Designing a nanobody against the THUMP domain of tRNA sulfurtransferase

The target is the THUMP domain of Pseudomonas aeruginosa tRNA sulfurtransferase: REMIERLTCTPGIGHFLEVHEYPLGDFDDILAKCKAHFGDQLAGKTFAVRCKRAGKHAFTSMEVERYVGSGLRRECGAAGIDLKQPEVEVRMEIRLDRLFVIHRQ

The starting nanobody, numbered sequentially rather than by an antibody scheme, is: QVQLVESGGGLVQPGGSLRLSCAASGFTFRTYALIWVRQAPGKGPEWIAYIRIFDSETRDDSTKGRFTISRDNAKNTLYLQMTSLKPEDTALYYCARLSLRNNRIDYRGPGTQVTVSS

The two are predicted to dock like this:
């Protein structure tokens, strides 16, 4: 079941964040959400997956980043992963049983 | 439906070796951390060995390296290789899946009995 999308703005600095909240699923579900939000931006680009995590989970942030990064690289036509200076940053946060996919506009 | 089914238990002499298998179905095996737990009569459950999603093999610290947990994601199967078995290793051994959300066991198998005796 898909959660209601939320648009979040950061006044005073000239850019906006879009935050999409979901129930936390398995890693394939997380990958699918990231593909839906970032897939078109990734073609021919370098990228990095950044995951912040709060709570006790059976996985680490690095495990999510590796799984999602590998899937996006394989499926979205990306140029490759660049952890230091990515052209696209795929941001998410996992808090307890919730997933937040975060865009800059 | 999630299922975990253990096999490979039995009677073995002290110092012997045994390999347990856990056949998994009904979920995406490769995306879950998995664990072996044992329970001796009259005692609480003991977490023996735990394997993360990207590990293929891990040596168990609680048995001073005598037990090795491994996974074969192509066969949806978890293994426990036990060596240098001692009478105190006698227990019901079961595999379990850890919930992604709270790092607690959410499904376990019925277990396989291991008896170490002369």
């Amino acid at each position: 079941r898909e959660m209601i999308e939320r648009l979040t703005c950061t006044p005073g600095i000239g850019h906006f964040l879009e935050v999409h909240e979901y129930p936390l699923g398995d890693f394939d579900d997380i990958l699918a959400k990231c593909k839906a939000h970032f897939g078109d931006q990734l073609a021919g680009k370098t990228f990095a997956v950044r995951c912040k995590r709060a709570g006790k989970h059976a996985f680490t942030s690095m495990e999510v980043e590796r799984y999602v990064g590998s899937g996006l690289r394989r499926e979205c036509g990306a140029a490759g992963i660049d952890l230091k200076q990515p052209e696209v940053e795929v941001r998410m946060e996992i808090r307890l049983d919730r997933l937040f996919v975060i865009h800059r506009q | 439906q999630v299922q975990l089914v253990e096999s490979g238990g039995g009677l073995v002499q002290p110092g012997g070796s045994l390999r347990l298998s856990c056949a998994a179905s009904g979920f995406t095996f490769r995306t879950y951390a998995l664990i072996w737990v044992r329970q001796a009569p009259g005692k609480g459950p003991e977490w023996i060995a735990y394997i993360r999603i990207f590990d293929s093999e891990t040596r168990d610290d609680s048995t001073k390296g005598r037990f090795t947990i491994s996974r074969d994601n192509a066969k949806n199967t978890l293994y426990l290789q036990m060596t240098s078995l001692k009478p105190e290793d006698t227990a019901l051994y079961y595999c379990a899946r850890l919930s992604l959300r709270n790092n607690r066991i959410d499904y376990r198998g019925p277990g396989t009995q291991v008896t170490v005796s002369s």

All structures and effects here are computer predictions, evaluated where the proteins meet, and none is measured.

What do the nanobody mutations I53L and F54Y do, when I53 touches target F27 and E63, and F54 lies against target E63, R66 and Y67? Together they are predicted to be harmless but no help, so the start remains the running best. L53 keeps both contacts, while Y54 touches target E63 and R66 and hydrogen-bonds to the Y67 backbone. Similar side chains apparently do similar work.

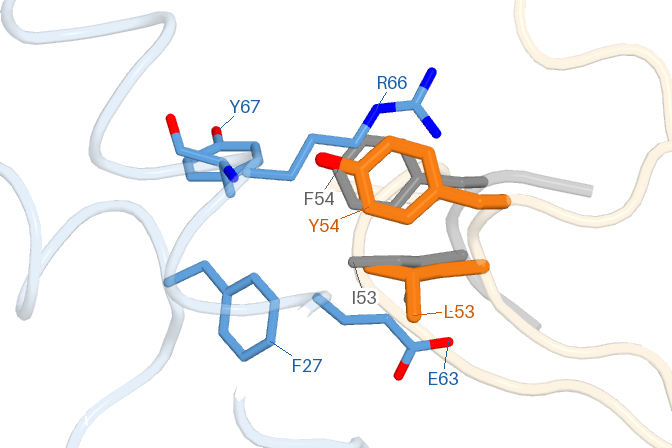
I53L and F54Y beside target F27, E63, R66 and Y67, with old side chains gray, new ones orange and target residues blue. Here and below, any dashes link polar atoms that lie close in one sampled model; the discussion ignores those that don't recur across predictions.

Nanobody L100 rests against target D26 and F59 and shares a backbone hydrogen bond with target A58, while N102 grazes target K56. What if L100S and N102T accompany F54Y? Computed binding drops sharply, and the candidate cannot be reliably placed. Small, polar serine may fail to replace leucine's hydrophobic packing.

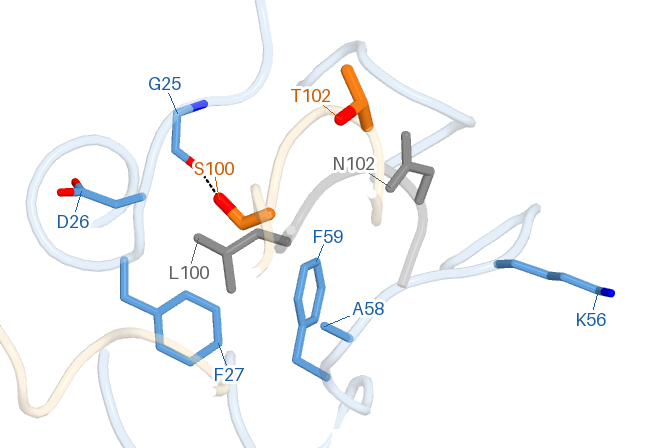
L100S and N102T near target D26, K56, A58 and F59.

How do T31A and R52N fare, given that T31 touches target F27 and Y67, and R52 forms a salt bridge with target E63? The predicted loss is large, with no dependable binding arrangement. Alanine offers less surface and asparagine lacks arginine's charge and reach, so either could be responsible.

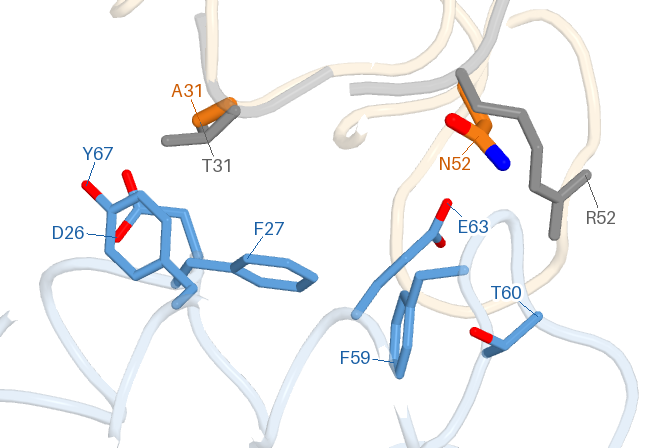
T31A and R52N, overlaid on the earlier pose, with target F27, E63 and Y67.

Nanobody L98 and S99 only brush target A58. What follows from L98V and S99W? By the model, this candidate is far less likely to bind, and its placement is uncertain. Such faint contacts do not explain the result, though bulky tryptophan might distort the CDR3 loop.

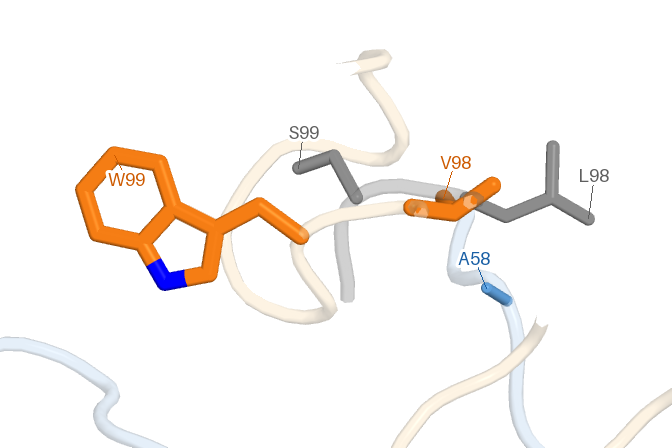
L98V and S99W beside target A58.

What about A33F and N103A, where A33 scarcely reaches target A58 and N103 leans on target H57 and A58? Computed binding goes up, and this candidate becomes the running best. F33 lies against target A58 and F59, A103 still touches A58, and nanobody R52 gains a hydrogen bond to the A58 backbone. The new ring plausibly covers a hydrophobic patch, although neither mutation is tested alone.

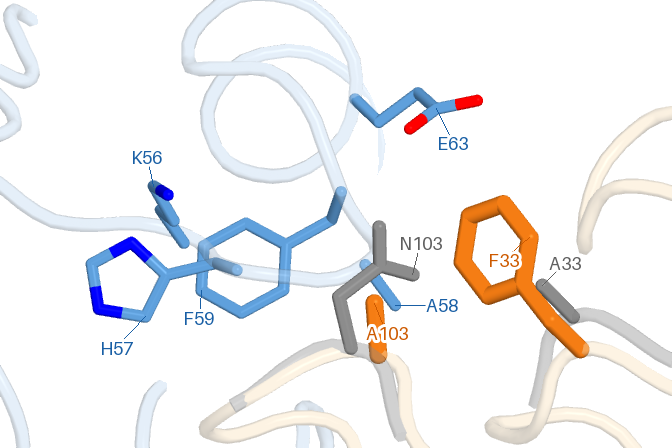
A33F and N103A with target H57, A58 and F59.

Nanobody T28 skims target D26 and D28, while R30 forms a salt bridge with target D28 and a hydrogen bond with Y67. What happens with T28G and R30D, plus A103R beside target A58? The modelled interaction gets much weaker, leaving no trustworthy contacts to inspect. Aspartate facing target D28 could turn attraction into repulsion, though the other mutations may contribute.

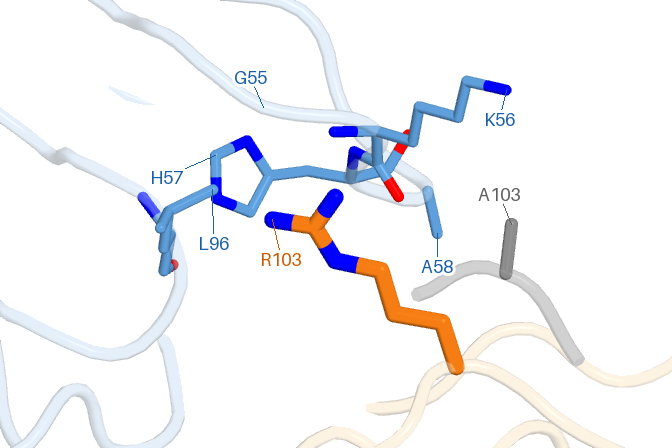
A103R, overlaid on the earlier pose, near target K56, H57 and A58.

Nanobody R101 hydrogen-bonds to the backbone of target L24 and touches target D97. How does R101A do alongside F54Y and L100S? The trio is predicted to be very harmful, with no clear way of docking. Losing leucine's packing is again a possible cause.

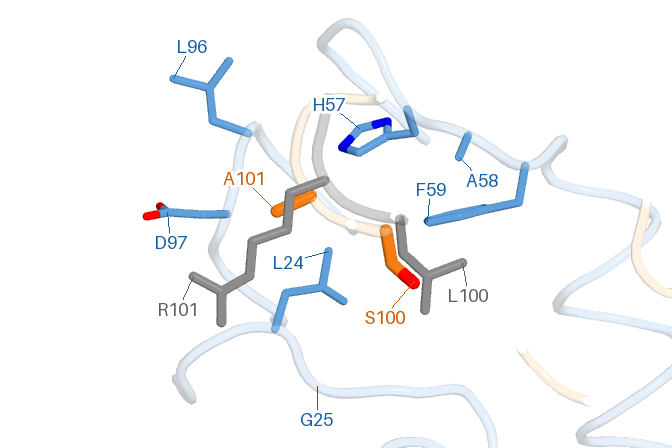
L100S and R101A among target L24, A58, F59 and D97.

And if only F54Y and L100S are made, changing the side chains against target Y67 and F59? Computed binding again falls steeply, and the placement stays unresolved. Keeping nanobody R101 is no rescue. Since F54Y is tolerated alongside I53L, serine is the likelier cause.

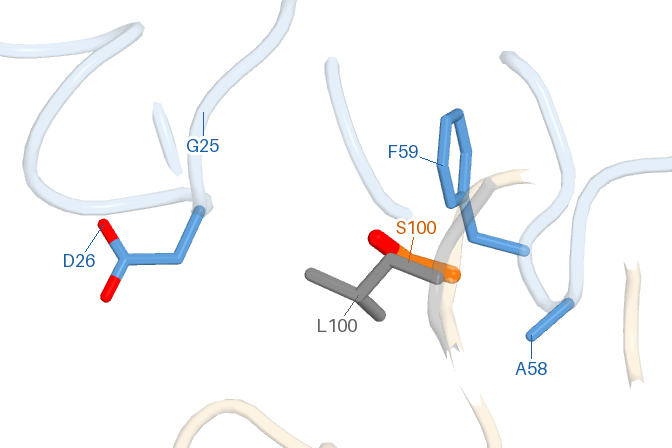
L100S, overlaid on the earlier pose, with target G25, D26, A58 and F59.

What comes of combining I53L, against target F27, with R101A, by target L24 and D97, and N102T, at the edge of target K56? The result is a predicted gain, and all three mutations join the running best. L53 and T102 keep their predecessors' contacts, while A101 loses the hydrogen bond but still touches target D97. Nanobody F33 now also reaches target E63. These small shifts do not clearly explain the gain or single out a mutation.

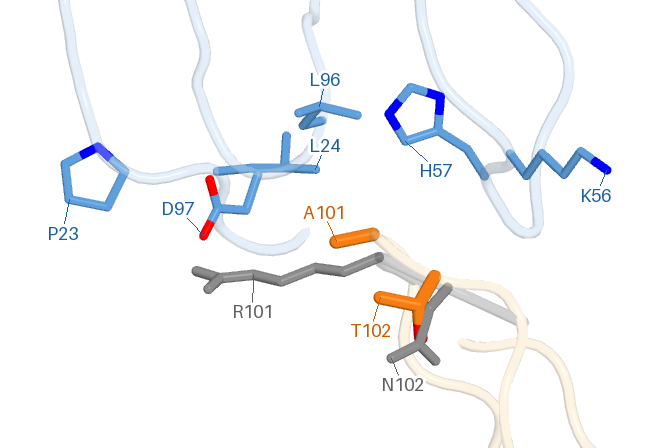
R101A and N102T near target L24, K56 and D97.

Nanobody F33 and L100 both touch target F59, and A103 touches target A58. Where do F33A, L100S and A103D lead? They bring a large predicted loss, and no convincing complex emerges. Removing two hydrophobic side chains probably uncovers target F59, and the added charge may cost something too.

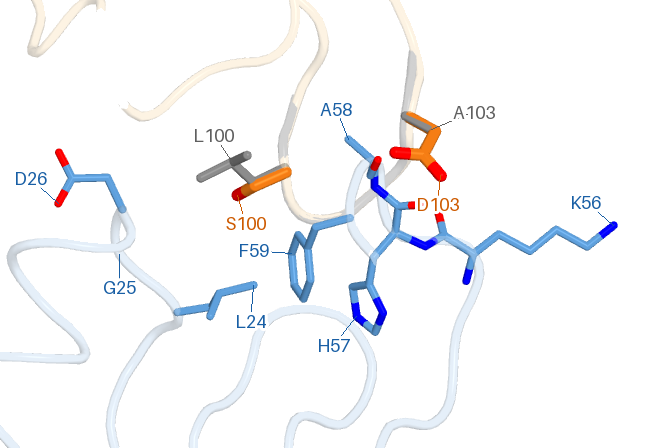
L100S and A103D, overlaid on the earlier pose, with target D26, H57, A58 and F59.

What if R30Y and R52L replace the arginines paired with target D28 and E63, while F33A replaces the ring against target A58 and F59? The model finds binding far less likely and settles on no reliable arrangement. Neither tyrosine nor leucine can form a salt bridge, which may compound the loss of the ring.

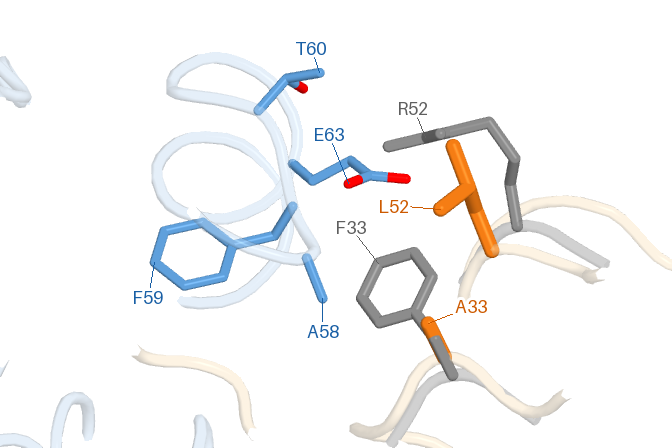
R52L and F33A beside target A58, F59, T60 and E63.

How does L100W, enlarging the side chain against target D26 and F59, fare with F54Y beside target Y67? Computed binding goes far down, and the new contacts cannot be trusted. Tryptophan is hydrophobic, but its broad, rigid rings may not fit where leucine does.

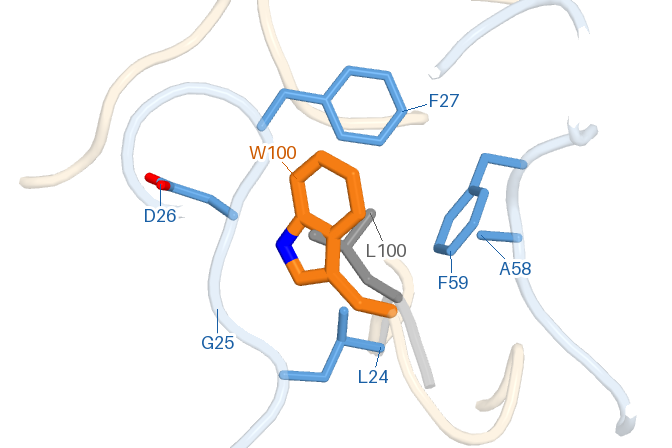
L100W among target D26, F27, A58 and F59.

What do F54L, L98I and L100P do, where the old residues meet target Y67, A58 and F59, respectively? The modelled interaction weakens greatly, with the nanobody's position left in doubt. Proline restricts the backbone and lacks an amide hydrogen, so it may disturb the pairing with target A58. Losing the ring at nanobody position 54 could also matter.

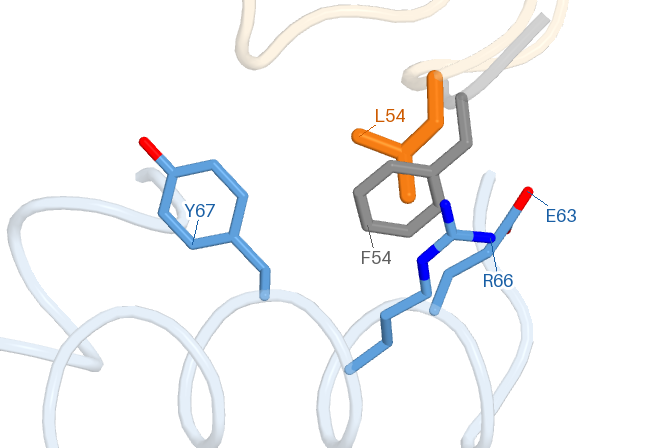
F54L, overlaid on the earlier pose, with target E63, R66 and Y67.

In the running best, T28 hydrogen-bonds to target D26, R52 holds target E63 and A58, and L100 sits against target D26 and F59. What is the effect of T28N, R52N and L100Y? It is a large predicted loss. N28 adds a hydrogen bond to target D28, and Y100 adds packing and a hydrogen bond with target F27. However, N52 keeps only a hydrogen bond to target E63, and nanobody T31 stops packing against target F27 and Y67. The lost salt bridge and packing may outweigh the additions.

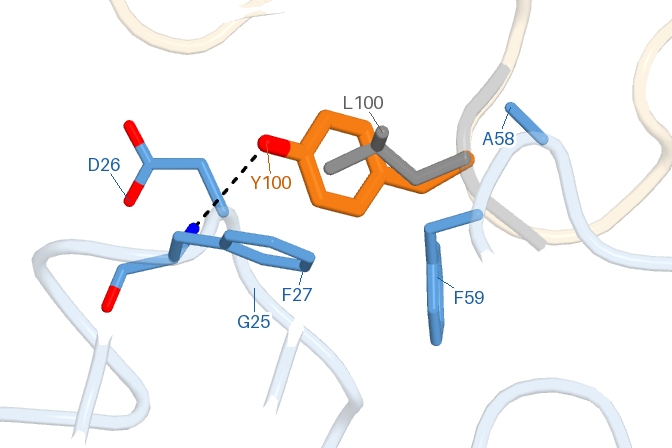
L100Y with target D26, F27, A58 and F59.

Nanobody L53 touches target F27, and F54 lies along target E63, R66 and Y67. How do L53R and F54Y turn out? The pair is predicted to be severely harmful, yielding no credible placement. Because Y54 is tolerated next to leucine in the first candidate, suspicion falls on arginine, whose charge is a poor match for target F27.

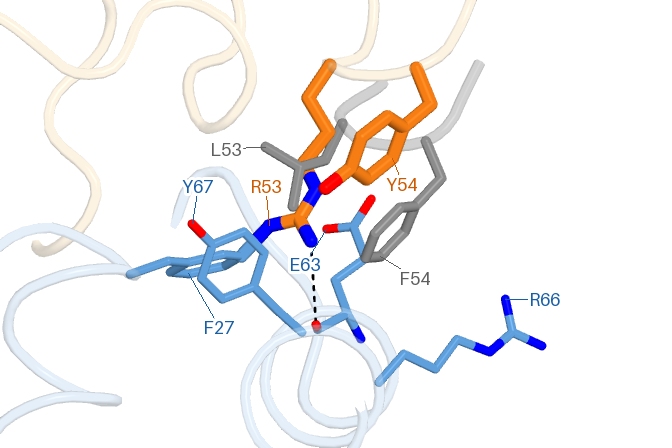
L53R and F54Y beside target F27, E63, R66 and Y67.

What happens with just F33A and A103D, at two positions that touch target A58? Computed binding goes down, though less than when L100S is included. A33 makes no consistent contact, D103 touches target H57 and A58, and nanobody R30 loses its links to target D28 and Y67. Either mutation may shift how the whole nanobody sits.

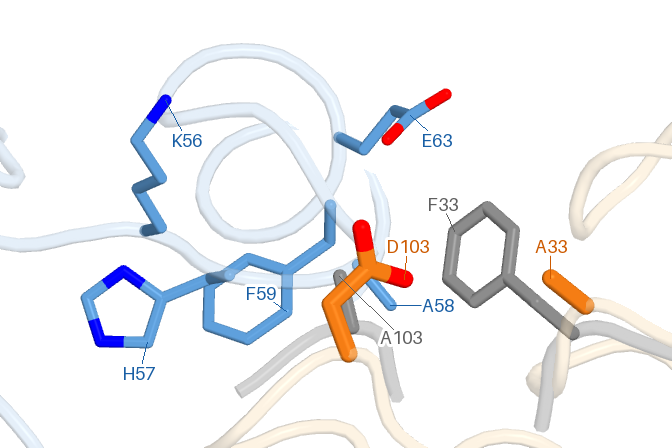
F33A and A103D near target H57, A58, F59 and E63.

The best design overall carries A33F, I53L, R101A, N102T and N103A. Its computed binding is far above that of the start, and its predicted interface is moderately confident. Its sequence is: QVQLVESGGGLVQPGGSLRLSCAASGFTFRTYFLIWVRQAPGKGPEWIAYIRLFDSETRDDSTKGRFTISRDNAKNTLYLQMTSLKPEDTALYYCARLSLATARIDYRGPGTQVTVSS

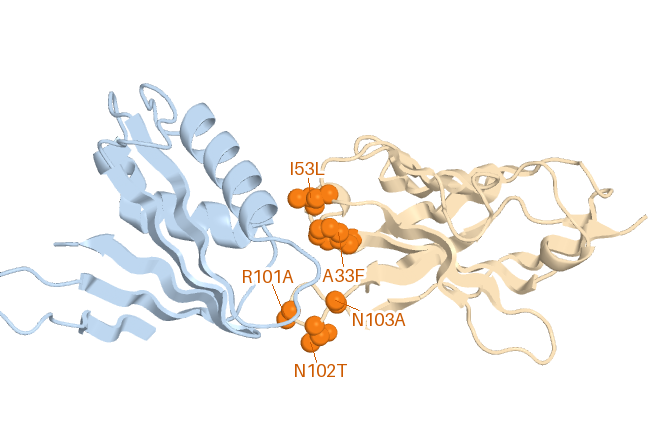
The final complex, with the target pale blue, the nanobody pale orange and side chains that differ from the start as orange spheres.

The predictions favor hydrophobic packing flanked by salt bridges. On the nanobody, that means phenylalanine at 33 and leucine at 100 against target F59, a backbone at 100 able to pair with target A58, and arginines at 30 and 52 facing target D28 and E63. Threonine at 31, leucine or isoleucine at 53 and an aromatic ring at 54 cover the surface around target F27 and Y67, while alanine suffices at 101 and 103.

The predictions argue against replacing nanobody L100 with serine, proline or a large aromatic, removing the positive charge at 30 or 52, adding charge at 53 or 103, and placing bulk at 99. Every candidate combines mutations, so these preferences for single positions remain inferences.